Side-chain changes at the interface of a nanobody and a gene transfer agent family protein

The target was a gene transfer agent family protein from Alphaproteobacteria: MSTTHREFFGDAERDFRLTPKLIGELERLTDAGIGALCKRLFAGDFSHKDICETVRLGLIGGGEDPQSAANLVAVYASDAPLARVYPTAVSILEAAWFGVDEETEEAAE

The starting binder was a nanobody (VHH): QVQLVESGGALVQPGGSLRLSCAASGFTSRILLMRWYRQAPGKEREWVAGMLIRHGYISYEDSVKGRFTISRDDARNTVYLQMNSLKPEDTAVYYCNVLSDGDYWGQGTQVTVSS

Here is the predicted structure of the unmutated complex.
Amino acid sequence: MSTTHREFFGDAERDFRLTPKLIGELERLTDAGIGALCKRLFAGDFSHKDICETVRLGLIGGGEDPQSAANLVAVYASDAPLARVYPTAVSILEAAWFGVDEETEEAAE
Amino acid sequence: QVQLVESGGALVQPGGSLRLSCAASGFTSRILLMRWYRQAPGKEREWVAGMLIRHGYISYEDSVKGRFTISRDDARNTVYLQMNSLKPEDTAVYYCNVLSDGDYWGQGTQVTVSS
């Protein structure tokens, strides 16, 4: 079971992960507890900042240095159509909440 | 072709119940969320309930919590909204929404709660 979401983002396959520290930072930046943030993102009541900070912090937790994560968001998320980036933010939160895909788990069955 | 087909809207008395359905077909990317929204005349469209499909995680807007239940058909991409204890303020066009590789919307189904 992993909390890392992996998808093609911008120009490469990238890892996104919200560590406990990064969840705390996301809560501060969006002024919401992680449960409330998940609810409003799932409801479609997000701000632009909600999307962009979720993606940026996900990139940092996935291994990008902070400057690289900020640059990737600036290029591929902040000015991109929100419909294209919103699913990525949802997937990052889904991974943090439930863990990721059964394809990356070693099946014990 | 992506299709969202809503059904179940009707006229009911206050305190009554209705069940809405939304069938999704034609999606080539994973469906992340299936959601219900509503829009009353002269008001903005508002979220009512949603389900994160892979995990079955469910959330509700506060004013419908305890009265409405979202559920799904395990064998297909169909969600339901069971609406109990209906009130006049629940009167609206109800829209199905799918989040996948983008947002997709149904045409809506009218629910009218009138005494």
């Amino acid at each position: 079971m992993s909390t890392t979401h992996r998808e093609f983002f911008g120009d490469a396959e990238r890892d996104f992960r919200l560590t406990p520290k990064l969840i705390g930072e996301l809560e501060r930046l969006t002024d919401a507890g992680i449960g409330a943030l998940c609810k409003r993102l799932f409801a479609g009541d997000f701000s632009h900042k909600d999307i962009c900070e979720t993606v940026r912090l996900g990139l940092i937790g996935g291994g990008e240095d902070p400057q690289s994560a900020a640059n990737l968001v600036a290029v591929y998320a902040s000015d991109a159509p929100l419909a294209r980036v919103y699913p990525t933010a949802v997937s990052i939160l889904e991974a943090a909440w439930f863990g990721v895909d059964e394809e990356t788990e070693e099946a014990a069955e | 072709q992506v299709q969202l087909v809503e059904s179940g809207g009707a006229l009911v008395q206050p305190g009554g119940s209705l069940r809405l359905s939304c069938a999704a077909s034609g999606f080539t990317s994973r469906i992340l969320l299936m959601r219900w929204y509503r829009q009353a005349p002269g008001k903005e469209r508002e979220w009512v309930a949603g389900m994160l499909i892979r995990h079955g995680y469910i959330s509700y807007e506060d004013s419908v919590k305890g009265r409405f239940t979202i559920s799904r058909d395990d064998a297909r991409n169909t969600v339901y909204l069971q609406m109990n204890s209906l009130k006049p303020e629940d009167t609206a066009v109800y829209y199905c929404n799918v989040l996948s590789d983008g947002d997709y919307w149904g045409q809506g189904t009218q629910v009218t709660v009138s005494s």

The site was largely helical, with a hydrophobic surface formed by target F42, Y86, P87, V90 and F98 beside the acidic E94. Binder L32, L33, L52, Y57 and L99 covered this surface, while R30, R35, Y37 and H55 supplied polar contacts. Residues are numbered sequentially along each chain, not by an antibody scheme.

All structures and binding outcomes here came from computation, not experiment. Each trial was built on and compared with the incumbent, the best design up to that point.

Trial 1. H55→R/Y57→P changed two CDR2 residues: the histidine had hydrogen-bonded to target E94 and touched F98, and the tyrosine had lain against target F42, W97 and F98. The modelled interface deteriorated sharply. Arginine bonded to the backbone of target F98 and G99, but proline made no lasting contact. Loss of the aromatic ring may have mattered, although the two changes were not separated.

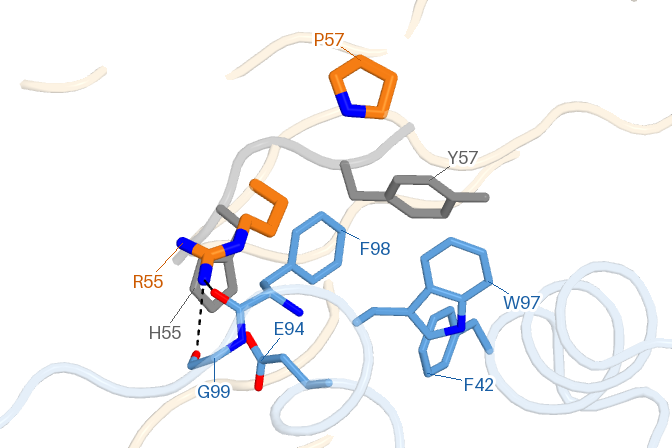
H55→R/Y57→P, with old side chains in gray, new ones in orange, and target F42, E94, W97, F98 and G99 in blue. Throughout, dashed lines are the polar contacts of just the one model drawn; the text goes by what most predictions agree on, which may be fewer bonds.

Trial 2. H55→Y replaced the same histidine, a partner of target E94 and F98, with a larger ring. The variant performed about equally in silico, and the incumbent stayed. Tyrosine still packed against both residues and traded the E94 hydrogen bond for one to the target G99 backbone, apparently an even exchange.

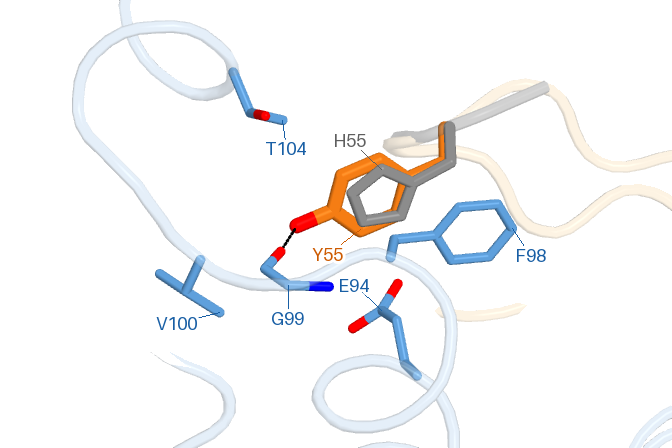
H55→Y with target E94, F98 and G99.

Trial 3. L32→S put a small polar residue in CDR1, where leucine had rested on target P87 and V90. The change was expected to reduce affinity greatly. Serine found no steady partner, and binder Y57 lost target W97. The hydrophobic patch was probably left poorly covered.

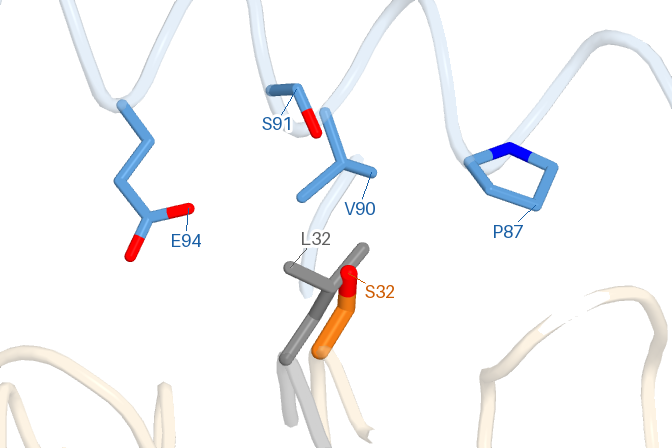
L32→S with target P87, V90, S91 and E94.

Trial 4. D103→V altered a CDR3 aspartate that had no stable contact with the target. The variant outperformed the incumbent in silico and replaced it. Valine packed against target A83 and Y86, suggesting that a nonpolar group could extend the interface where a carboxylate would be costly to bury.

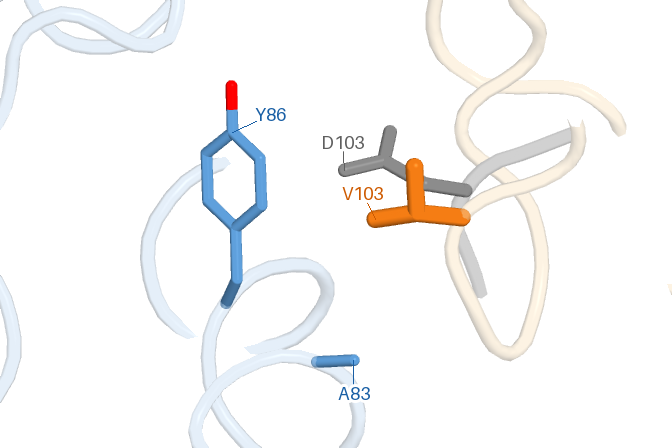
D103→V with target A83 and Y86.

Trial 5. L52→Y/G102→N changed a CDR2 leucine lying on target F42, E94 and F98 and a CDR3 glycine that grazed target A83 and P87. The modelled interface improved, and both changes were carried forward. Tyrosine kept the leucine's partners and added target V90, while asparagine remained peripheral. Binder W47 and S59 gained contact with target F42 as binder Y57 lost it. Fuller packing by the ring was plausible, but this trial alone could not assign the credit.

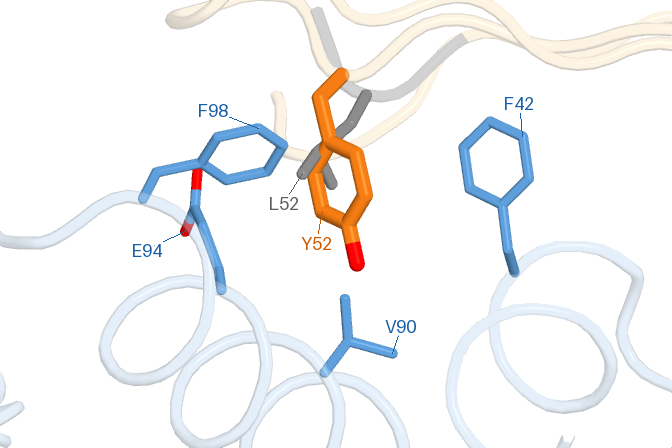
L52→Y with target F42, V90, E94 and F98.

Trial 6. L33→I exchanged a CDR1 leucine on target F42 and V90 for its isomer. Predicted affinity was essentially unchanged, and leucine was retained. Isoleucine touched only target F42, which suggested that the V90 contact was dispensable from this position.

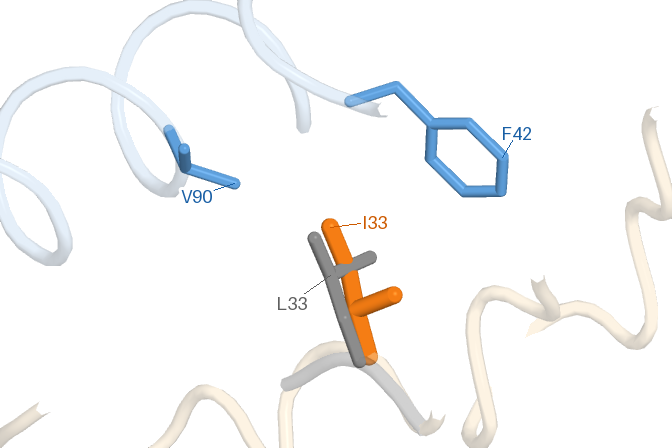
L33→I with target F42 and V90.

Trial 7. R54→Y replaced a CDR2 arginine that only brushed target E94. The variant was expected to be a weaker binder. Tyrosine formed a hydrogen bond to target T104, so the contacts did not readily explain the result. Removing a positive charge near an acidic residue may have contributed.

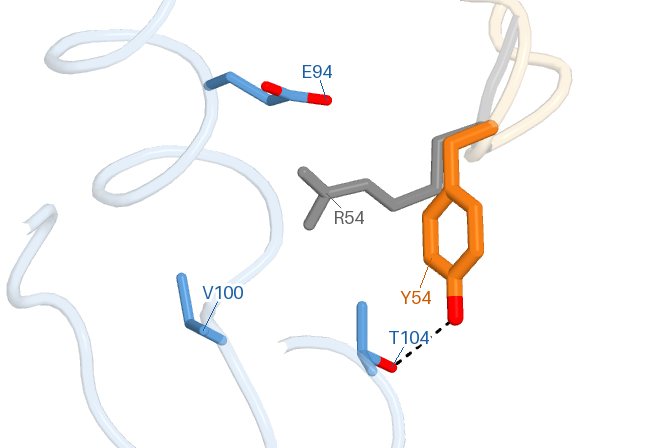
R54→Y with target E94, V100 and T104.

Trial 8. S100→I enlarged a CDR3 serine in marginal contact with target P87. The design underperformed in silico. Isoleucine remained just as marginal, and binder R35 gained packing against target Y86, neither of which accounted for the decline.

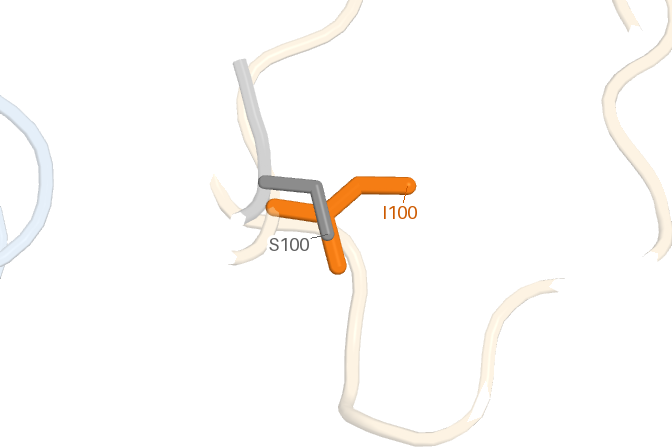
S100→I, with no target residue close enough to be drawn.

Trial 9. L32→Y/S100→W introduced two aromatic residues, replacing the leucine on target P87 and V90 and the serine at the edge of P87. The modelled interface deteriorated severely. Neither new residue could be placed reliably, so no contacts could be interpreted. Excess bulk at either position was a possible cause.

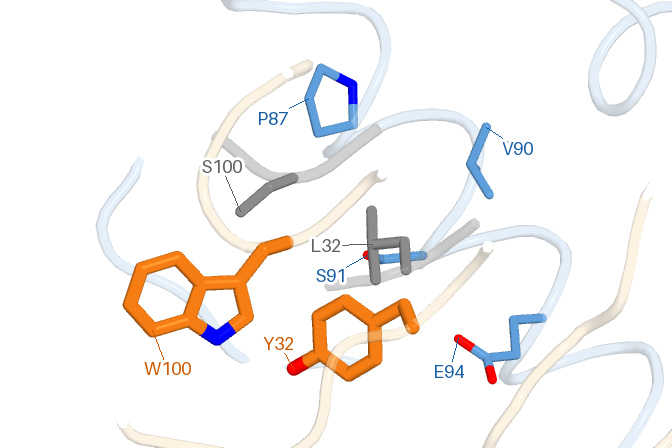
L32→Y/S100→W with target P87, V90, S91 and E94.

Trial 10. L33→F/N102→R changed the leucine on target F42 and V90 and the asparagine that skimmed target A83 and P87. A much weaker binder was expected. Both new residues kept their predecessors' contacts, but binder V103 lost target A83. Either larger side chain might have disturbed the fit.

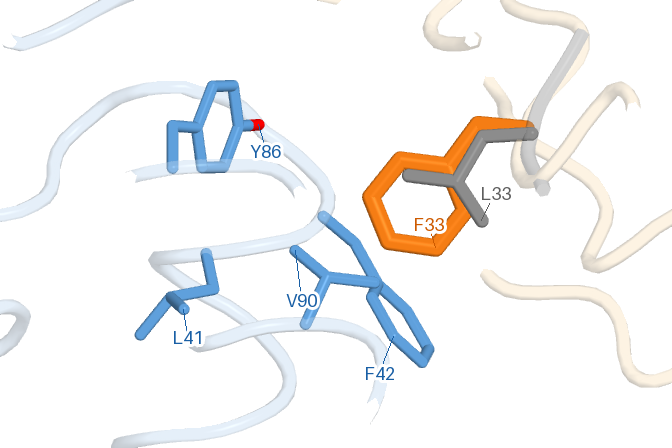
L33→F with target L41, F42, Y86 and V90.

Trial 11. L32→R/R54→N replaced the leucine covering target P87 and V90 and the arginine near target E94. The pair underperformed by a wide margin in silico. Binder R32 formed a salt bridge with target E7 and hydrogen bonds to S91 and the P87 backbone, and binder N54 touched target T104. However, position 32 no longer reached target V90, and binder V103 lost target A83. The new polar bonds may not have repaid the cost of desolvating arginine, though the change at 54 could also have been responsible.

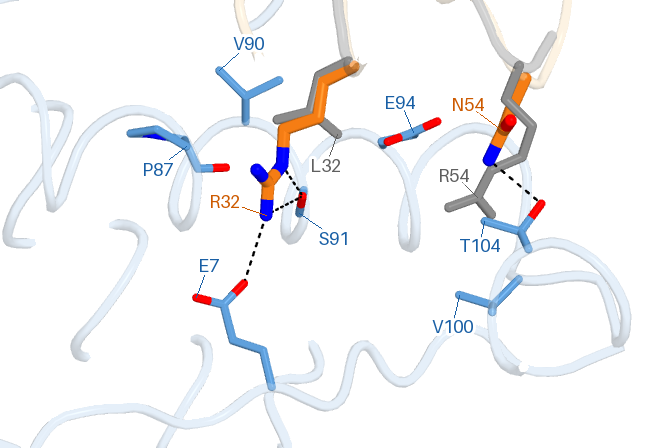
L32→R/R54→N with target E7, P87, V90, S91, E94 and T104.

Trial 12. R35→H shortened a CDR1 residue that hydrogen-bonded to both the target F42 backbone and Y86. This was expected to reduce affinity substantially. Histidine kept only the F42 bond, and new packing by binder L32 on target E94 and binder Y57 on target F42 did not compensate. Arginine's reach seemed necessary to span both partners.

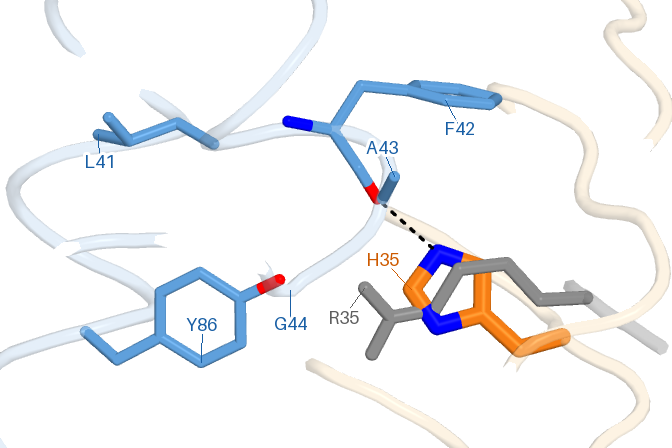
R35→H with target L41, F42, A43, G44 and Y86.

Trial 13. R35→N placed a neutral amide at the same link between target F42 and Y86. The modelled interface deteriorated markedly. Asparagine made neither hydrogen bond and scarcely reached F42, although binder Y57 regained that residue. Polarity alone appeared insufficient without arginine's length and multiple donors.

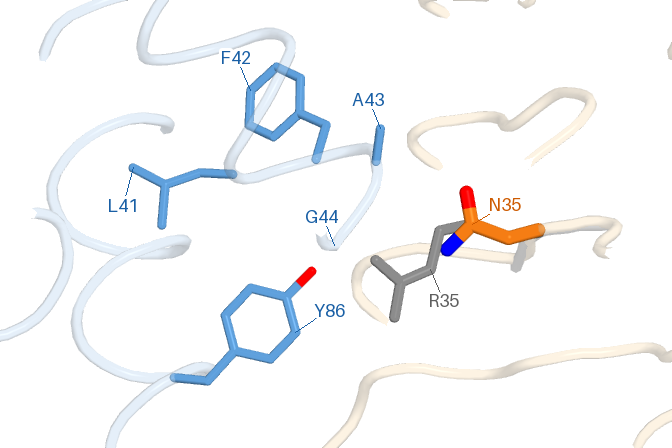
R35→N with target L41, F42, A43, G44 and Y86.

Trial 14. S100→L substituted leucine for the serine bordering target P87. The variant was expected to be a far weaker binder. Leucine made only the same glancing contact, leaving the loss unexplained, though an effect on CDR3 conformation was conceivable.

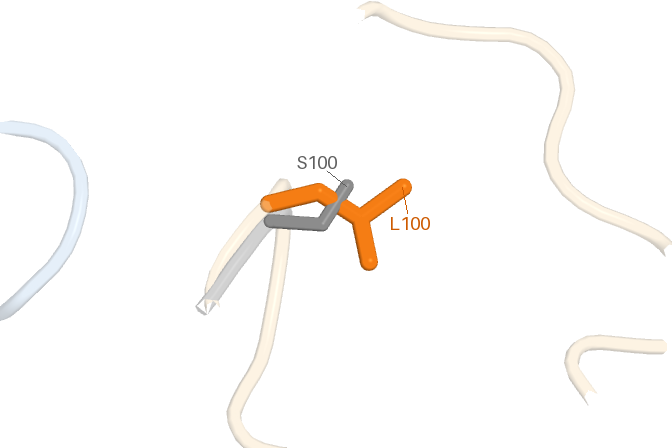
S100→L, with no target residue close enough to be drawn.

Trial 15. L33→G removed the side chain that sat on target F42 and V90. In silico, the design underperformed heavily. Glycine held no contact, binder W47 and S59 lost target F42, and binder Y52 lost target F98. Binder R54 gained a salt bridge to target E94, and binder Y57 returned to F42. The spread of these effects suggested that an aliphatic residue at 33 supported its neighbours' packing.

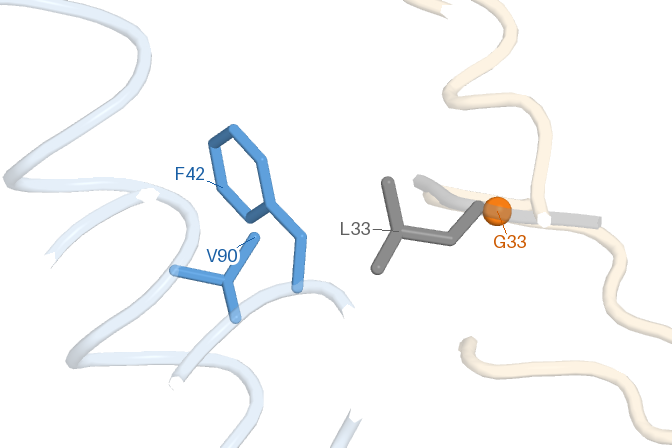
L33→G with target F42 and V90.

Trial 16. Y57→V replaced a tyrosine whose only partner in the incumbent was target F98. The change was expected to reduce affinity. Valine still touched F98, but binder Y52 lost target V90, so the ring at 57 may have helped to position Y52.

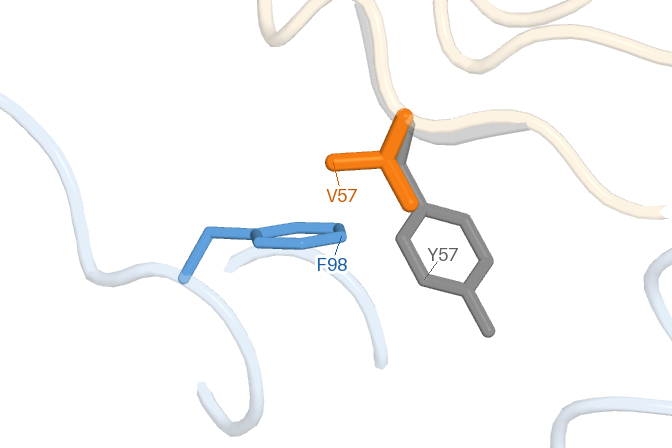
Y57→V with target F98.

Trial 17. L32→I moved the branch point of the side chain resting on target P87 and V90. This was expected to enhance affinity, and the variant became the incumbent. Isoleucine kept P87, binder residues 32 and 33 both lost V90, and binder R35 gained packing on target Y86. These contacts did not clearly explain the gain, but the β-branched shape may have seated CDR1 more favorably.

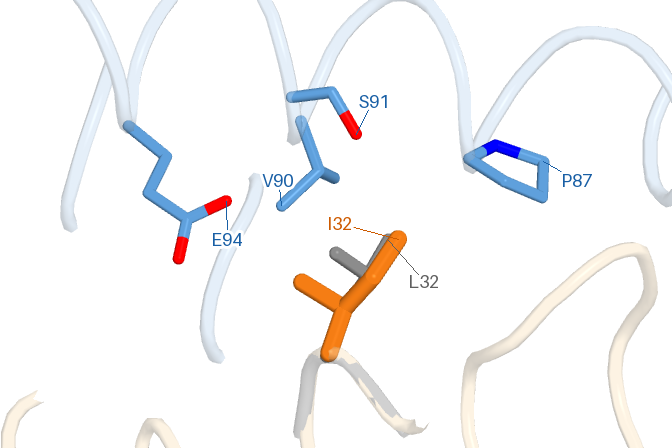
L32→I with target P87, V90, S91 and E94.

Trial 18. Y52→L restored the original residue where tyrosine contacted target F42, V90, E94 and F98. The reversion underperformed in silico. Leucine lost V90, although binder R30 gained a hydrogen bond to target S91 and binder Y57 reached target W97. Because binder N102 remained, this isolated a benefit of tyrosine, probably its reach across the hydrophobic surface.

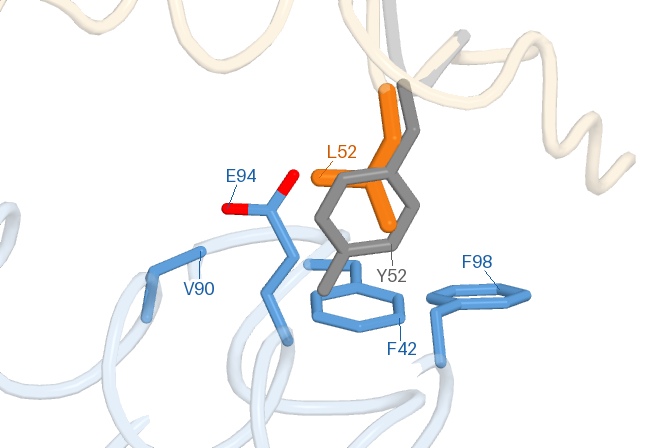
Y52→L with target F42, V90, E94 and F98.

Trial 19. S100→I again replaced the serine at the fringe of target P87, now with binder I32 present. The modelled interface deteriorated. Isoleucine hardly engaged P87, and binder L33 recovered target V90. As before, the contacts offered no clear cause.

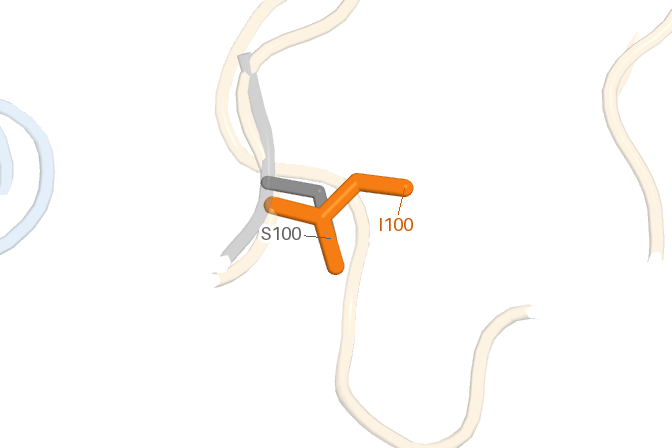
S100→I, with no target residue near enough to appear.

The best design carried L32→I/L52→Y/G102→N/D103→V. Its interface was predicted with confidence, and it was expected to be a much stronger binder than the starting nanobody.

Its sequence was: QVQLVESGGALVQPGGSLRLSCAASGFTSRIILMRWYRQAPGKEREWVAGMYIRHGYISYEDSVKGRFTISRDDARNTVYLQMNSLKPEDTAVYYCNVLSDNVYWGQGTQVTVSS

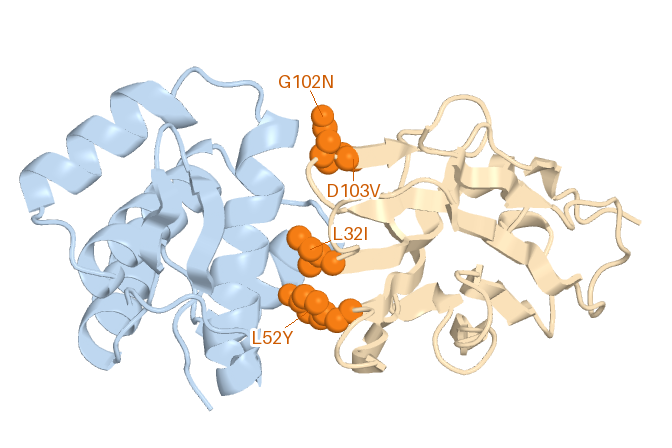
The final complex, with the target in pale blue, the binder in pale orange and side chains that differ from the start as orange spheres.

Overall, the predictions favored close nonpolar coverage of the target from A83 and Y86 across to F42 and F98. On the binder, this meant medium-sized aliphatic residues at 32 and 33, with isoleucine preferred at 32, tyrosines at 52 and 57, and valine rather than aspartate at 103. They also favored arginine at 35, bridging the target F42 backbone and Y86. Binder position 55 accepted histidine or tyrosine, and the contribution of N102 was never isolated. Binder R30, Y37, W47 and L99 also carried contacts but were not varied.

The predictions argued against very small residues at binder positions 32 and 33, shorter side chains at 35, tyrosine in place of R54, and large hydrophobic residues in place of S100. Aromatic or charged residues at 32 and phenylalanine at 33 also fared poorly, though only in paired changes. New hydrogen bonds and salt bridges were an unreliable guide, and the modelled target responded best to well-fitted hydrophobic packing around the polar contacts already in place.